Nanobody replacements against a winged helix-turn-helix regulator

The target is a bacterial winged helix-turn-helix transcriptional regulator.

Target sequence: MSSRSLTLIDTPASRLDCSPQPRRVPLDVARAEHWAHLFALLADPVRLRLLSALCEAPEPVCACDLVQPLERSQPTVSHHLKVLTEAGMVSGERRGRWILYSSTHAGERAYALVQTLEPLALDR

Starting nanobody, numbered sequentially along the chain: QVQLVESGGGVVQAGGSLRLSCAASGSTSDFFRMAWYRQAPGNVRRLVAAIYPEGGVINYEDSVRGRFTISRDNAENTVSLQMNSLKPEDTAIYYCNVRESPSLNEPPLSSWGQGTQVTVSS

A model of the two together, with the target as the first chain:
Amino acid sequence: MSSRSLTLIDTPASRLDCSPQPRRVPLDVARAEHWAHLFALLADPVRLRLLSALCEAPEPVCACDLVQPLERSQPTVSHHLKVLTEAGMVSGERRGRWILYSSTHAGERAYALVQTLEPLALDR
Amino acid sequence: QVQLVESGGGVVQAGGSLRLSCAASGSTSDFFRMAWYRQAPGNVRRLVAAIYPEGGVINYEDSVRGRFTISRDNAENTVSLQMNSLKPEDTAIYYCNVRESPSLNEPPLSSWGQGTQVTVSS
Repeated sequence: MSSRSLTLIDTPASRLDCSPQPRRVPLDVARAEHWAHLFALLADPVRLRLLSALCEAPEPVCACDLVQPLERSQPTVSHHLKVLTEAGMVSGERRGRWILYSSTHAGERAYALVQTLEPLALDR
Repeated sequence: QVQLVESGGGVVQAGGSLRLSCAASGSTSDFFRMAWYRQAPGNVRRLVAAIYPEGGVINYEDSVRGRFTISRDNAENTVSLQMNSLKPEDTAIYYCNVRESPSLNEPPLSSWGQGTQVTVSS
């Protein structure tokens, strides 16, 4: 087999020419958009904290009980709960004058995913 | 419907170990999460550890990480909690919890055991 030691001789405009060999892109556009939307839902620290609280709570939680721990206003907490609800990550159920929130199966899987991505280093 | 029976609680000195076990029986779909919670006197019930069937994802409360190990046995439908290096702060009633998913659009069905006392003496 002969050695190919040629330095590419400068030719006009050839620097930009790529001889494409089409590469398979396994993740199609529709699935990529779906995954990107999921990550965008999780790319908010208030929503992550809300999701953690609802996933770990032993019982459904009133939004009012989350305002002080999150150090956010009630309208802000309600906004993020609405975003999570519309995405199917949490569920609200009316009990009298209150709405009680709980995680869904999808929400718990999202929270588990986030924990899988976090480093498992112990500080102590 | 689903019945959970915990075992393995007891009294142990600080630095000791205990293994809790929880057997689930009854009609069920797949449990998508099995977990241990604990409740110390005067406190709310809190998550200690959870294990998810897909991917083997495990969540631990920070205070038990590195000391406690949750595991499940799919054949016997059992979840266990190995508790090492026990501290007096681990004293609590420990509850087994399982969650079933009837559909993605509904809250999970949650079932609880009766609880088993763990007491760690200094």

The structures and binding effects described here are all computed, and it would take experiments to confirm them.

1. The first round pairs R33N in CDR1 with P107S in CDR3, and the result is a large predicted loss of binding against the starting design, which remains the reference. In that design, binder R33 hydrogen bonds to the backbone of target C55 and forms a salt bridge with target E108, while binder P107 rests against target S91. The variant cannot be placed on the target reliably, so its new contacts are unknown. Asparagine lacks both the charge and the reach of arginine, which makes R33N the likelier cause, although this round cannot separate the two replacements.

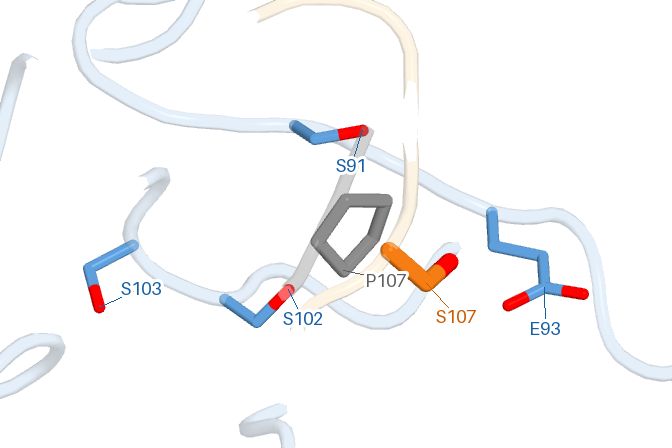
P107S overlaid on the reference pose near target S91, E93, S102 and S103, with the old side chain in gray, the new one in orange and target residues in blue. In every panel, a dashed line is a polar contact in that particular model; the text goes by what most predictions agree on, which may be fewer bonds.

2. R33L together with P108E in CDR3 is predicted to weaken binding severely, and both are dropped. No dependable model of the complex emerges. Leucine can supply neither the hydrogen bond nor the salt bridge of binder R33. Binder P108 normally sits against target T104, and glutamate there trades a rigid ring for a flexible, charged side chain. Either change could account for the loss.

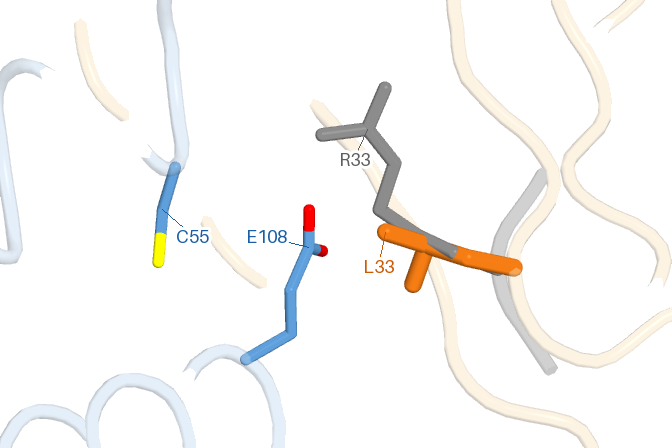
R33L overlaid on the reference pose, with target C55 and E108.

3. Combining R33K with P107Q is predicted to be neutral, so the reference stays. Like arginine, binder K33 hydrogen bonds to the backbone of target C55 and forms a salt bridge with target E108, and it also lies against that glutamate. Binder Q107 only grazes target E93, where the proline had rested on target S91, and binder R99 loses its own hydrogen bond to target C55. The retained contacts suggest that a long, positively charged side chain is what matters at position 33.

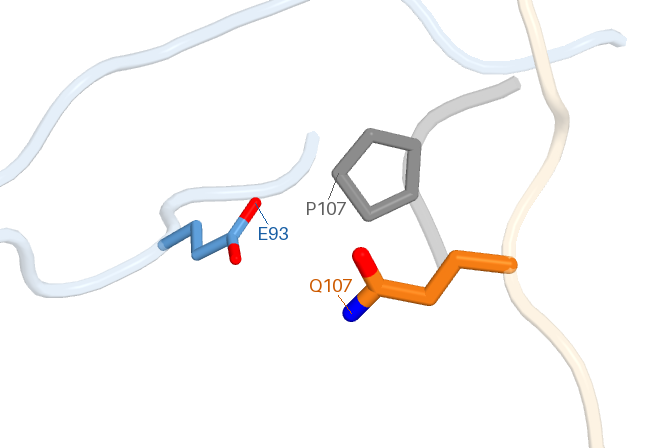
P107Q beside target E93, with the old binder overlaid on the new pose.

4. On its own, S101P in CDR3 is computed to be unfavorable and is not kept. Binder S101 both touches target H105 and hydrogen bonds to it. Proline preserves the touch, but it has no hydroxyl or backbone NH to offer, and the hydrogen bond disappears. That missing bond is a plausible cause of the loss in this background.

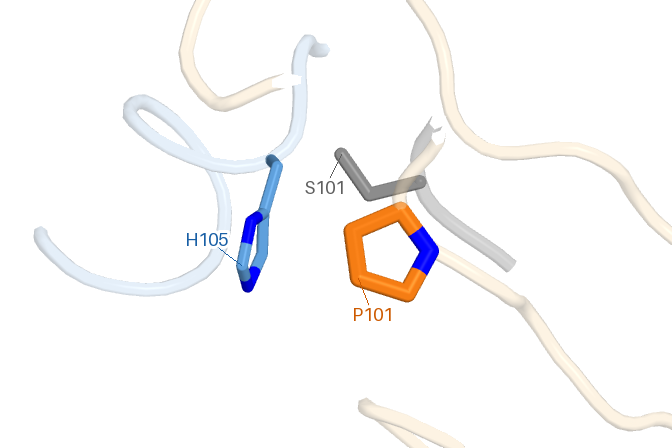
S101P next to target H105.

5. This round makes R33S along with N59K in CDR2, a pair predicted to be strongly deleterious and therefore discarded. In the reference, binder N59 hydrogen bonds to target E56 and Q115, a pairing suited to an amide that can both donate and accept. Lysine can only donate, and serine at position 33 is probably too short to stand in for arginine. With no trustworthy pose for the variant, the blame cannot be divided.

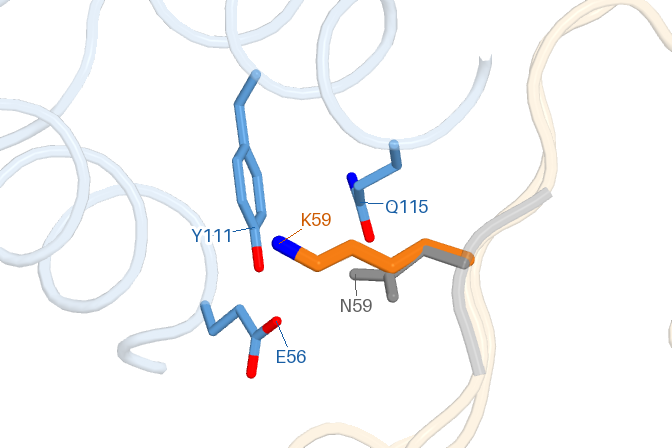
N59K overlaid on the reference pose, with target E56, Y111 and Q115.

6. R33N alone gives a large predicted loss, leaving the starting design as the reference. Again the binder finds no well-defined position on the target. This replacement is therefore enough to produce a loss like that of round 1 without help from P107S. The likely reason is that binder R33 ties together two separate helices of the target, through C55 and E108, and a short neutral amide cannot span them.

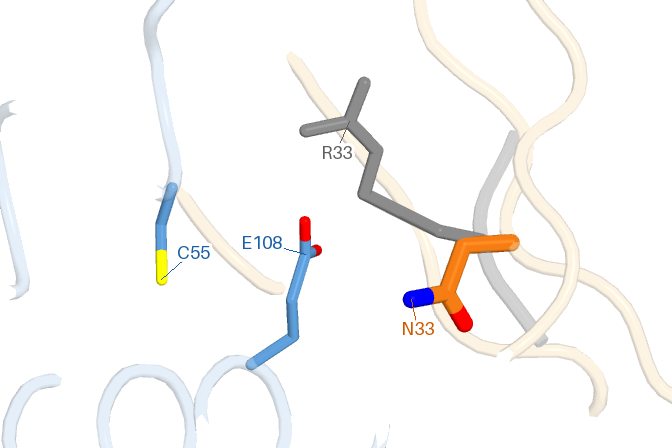
R33N overlaid on the reference pose, with target C55 and E108.

7. Two CDR3 replacements, S103A and S110Q, are together predicted to strengthen binding, and this variant becomes the reference. Neither binder serine had a consistent contact with the target. Now A103 brushes target H105, and Q110 hydrogen bonds to the backbone of target P58, a loop residue already contacted by binder framework residues Y37, R45 and W112. Glutamine reaches farther than serine, so the added bond is an attractive explanation, but neither replacement is tested alone.

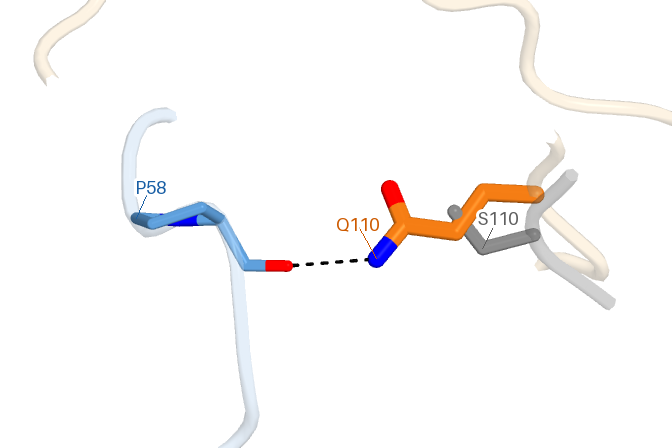
S110Q beside target P58.

8. N105G in CDR3 is predicted to weaken binding relative to the new reference, so the asparagine stays. Binder residue 105 makes only marginal contact with target G88 and T104 both before and after, and the contacts do not explain the result. One possibility is that glycine loosens the loop and makes its bound shape more costly to adopt.

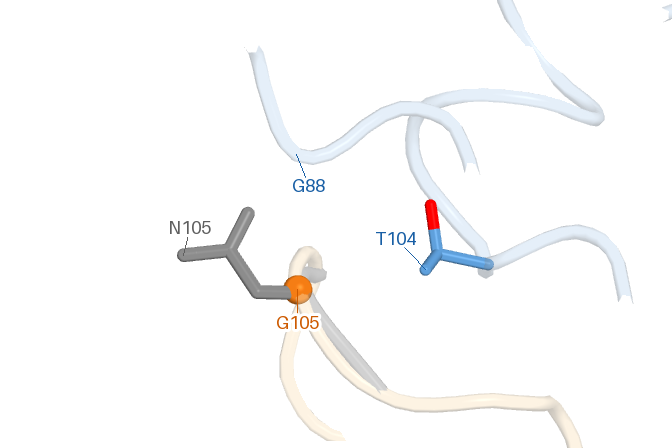
N105G with target G88 and T104.

9. The CDR2 replacement Y52E is predicted to be deleterious and is set aside. Binder Y52 hydrogen bonds to target E108 and lies against target A112, one helical turn along. Glutamate loses the hydrogen bond and keeps only a faint contact with the alanine. Tyrosine appears to suit this helix by offering a donor to the acid and a ring to the small nonpolar patch, whereas glutamate brings a negative charge near another one.

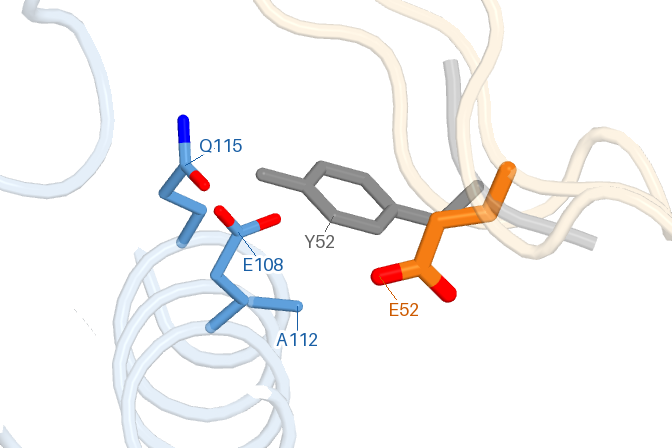
Y52E with target E108, A112 and Q115.

10. With P102T in CDR3 comes a predicted gain, and the replacement joins A103 and Q110 in the reference. Binder P102 had no lasting contact with the target, while T102 hydrogen bonds through its backbone to target H105. Removing proline frees a backbone NH and allows a wider range of backbone angles. The benefit may therefore owe more to the main chain than to the threonine side chain.

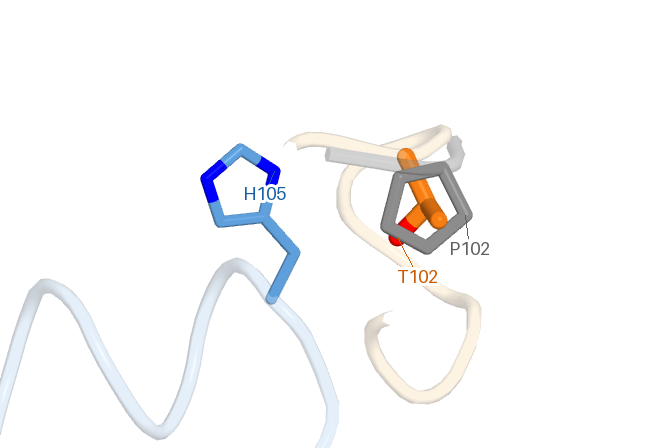
P102T next to target H105.

11. At the same position, T102S makes essentially no difference to predicted binding, and threonine is retained. Binder S102 forms the same backbone hydrogen bond to target H105. The methyl group of threonine seems dispensable, which supports the main-chain reading of round 10.

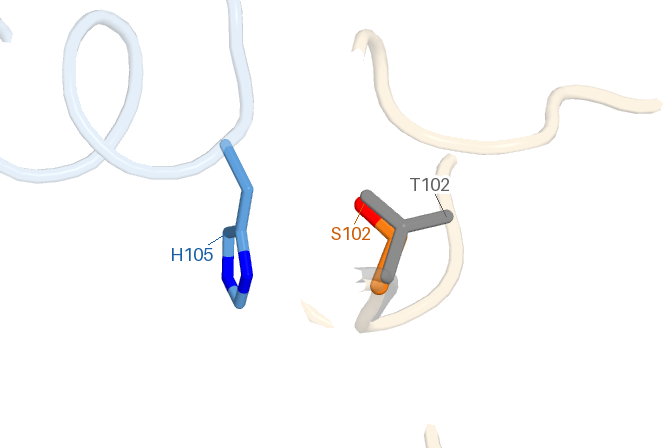
T102S next to target H105.

12. S101G is computed to be neutral, and the reference is unchanged. By this stage binder S101 only skims target H105, without the hydrogen bond it made in the starting design, and glycine does the same. The serine side chain apparently has little left to contribute, a reminder that a residue's role can shift as the loop around it changes.

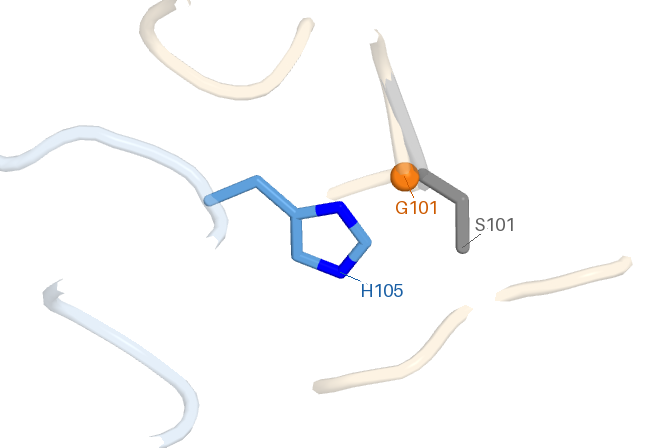
S101G next to target H105.

13. Making R33F together with E106T in CDR3 is computed to be highly unfavorable, and neither is carried forward. In the current reference, binder R33 hydrogen bonds to the backbone of target C55, though its salt bridge is absent from this model. Binder E106 shares a backbone-to-backbone hydrogen bond with target H105. The variant yields no reliable complex. Threonine could in principle keep a main-chain bond, while the phenylalanine ring cannot replace arginine's hydrogen bond, so suspicion falls mainly on R33F.

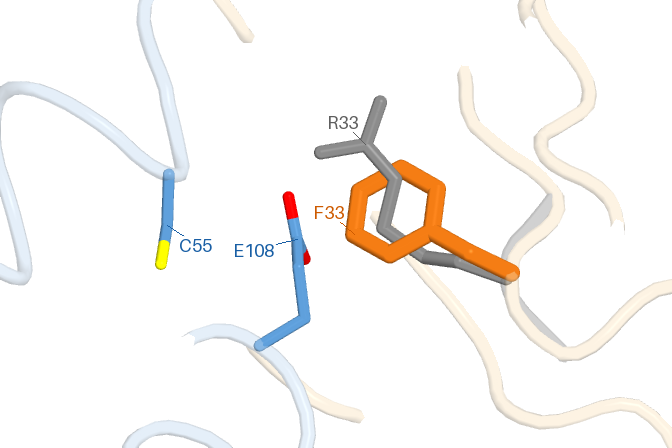
R33F overlaid on the reference pose, with target C55 and E108.

14. G55L in CDR2 plus S101P in CDR3 is predicted to be beneficial, and both enter the reference. Binder G55 had no persistent contact, whereas L55 settles against target A112 and adds nonpolar contact on that helix. Binder P101, like the serine before it, only grazes target H105. Contacts around target E108 also shift: binder R33 regains its salt bridge and Y52 now lies against the glutamate, while R99 loses its close packing there but keeps its salt bridge. Leucine is a plausible source of the gain, though it is not isolated. Proline may be tolerated here, unlike in round 4, because S101 no longer has a hydrogen bond to lose.

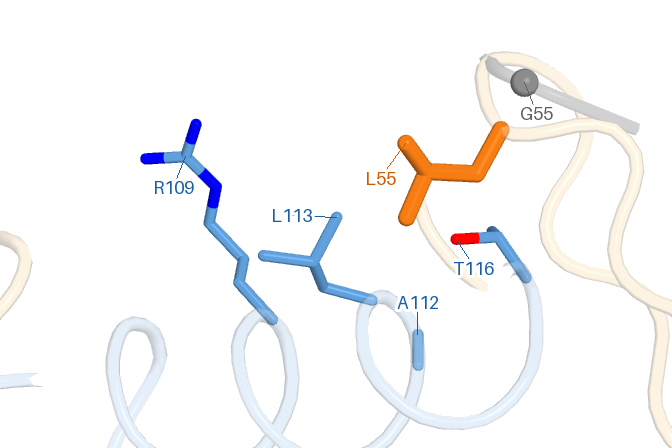
G55L with target R109, A112, L113 and T116.

15. A large predicted loss follows from the previous reference's CDR3 receiving R99I and P108L, and the pair is rejected. Binder R99 hydrogen bonds to the backbones of target C55 and A57 and forms a salt bridge with target E108, while binder P108 rests on target T104 and H105. The variant has no credible bound pose. An isoleucine side chain can make none of those polar interactions, and leucine removes proline's restraint on the loop. R99 looks the more important from its contacts, but both variants that alter binder P108 fare badly, so the proline may matter too.

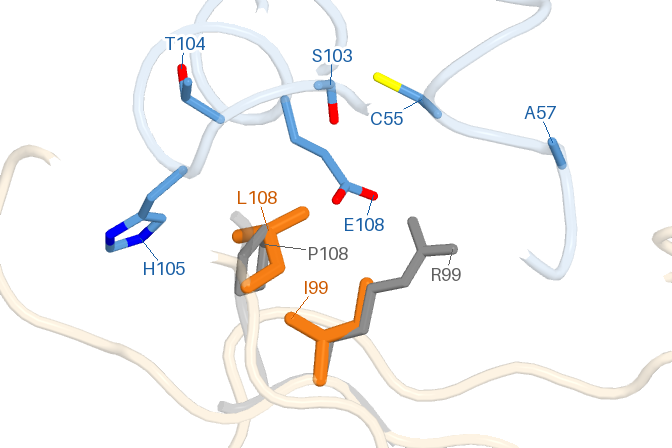
R99I and P108L overlaid on the reference pose, with target C55, A57, T104, H105 and E108.

16. R33F by itself is predicted to weaken binding drastically, and the reference stands. Phenylalanine cannot reproduce the hydrogen bond to target C55 or the salt bridge with target E108, and the complex can no longer be modelled with confidence. A loss like that of round 13 thus does not require E106T. Bulk alone seems no substitute for a positively charged hydrogen bond donor at this position.

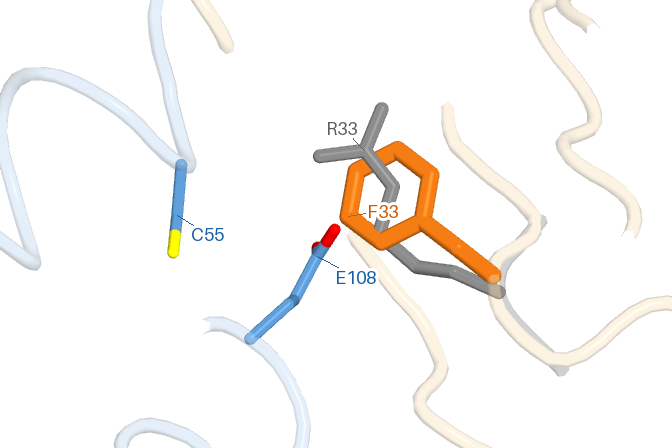
R33F overlaid on the reference pose beside target C55 and E108.

The best design is the one from round 14, carrying G55L, S101P, P102T, S103A and S110Q. It represents a large predicted gain over the start, and its interface is modelled with confidence.

Final sequence: QVQLVESGGGVVQAGGSLRLSCAASGSTSDFFRMAWYRQAPGNVRRLVAAIYPELGVINYEDSVRGRFTISRDNAENTVSLQMNSLKPEDTAIYYCNVREPTALNEPPLQSWGQGTQVTVSS

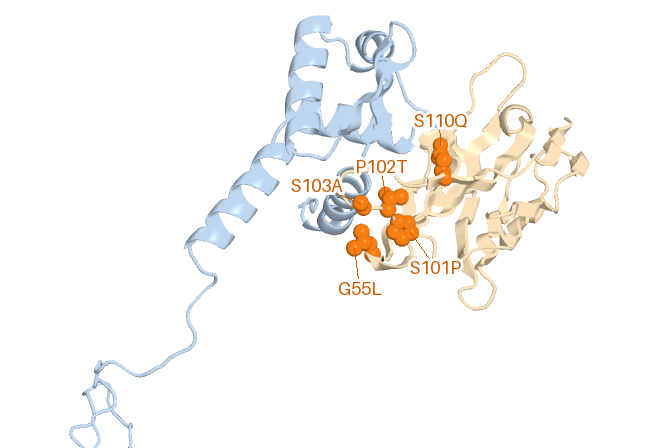
The whole final complex, with the target in pale blue, the binder in pale orange and side chains that differ from the start as orange spheres.

Above all, the predictions favor long, positively charged side chains that link target E108 to the backbone around target C55. Binder position 33 gives the clearest evidence: arginine serves, lysine appears tolerated, and every variant with an uncharged residue there suffers a large predicted loss. Binder R99 makes similar contacts and is best retained along with P108, although neither is changed alone.

Along the target helix bearing E108 and A112, the models favor tyrosine at binder position 52, with nonpolar neighbors such as L55 and V57. Around target P58, they favor the framework contacts of Y37, R45 and W112, joined by a polar side chain long enough to reach the backbone, such as Q110. Target T104 to A106 is held largely by backbone hydrogen bonds from binder residues 102, 104 and 106, with threonine or serine preferred over proline at 102. The binder changes to avoid are removing the positive charge at 33, putting glutamate at 52, putting glycine at 105, and introducing proline where it costs an existing hydrogen bond.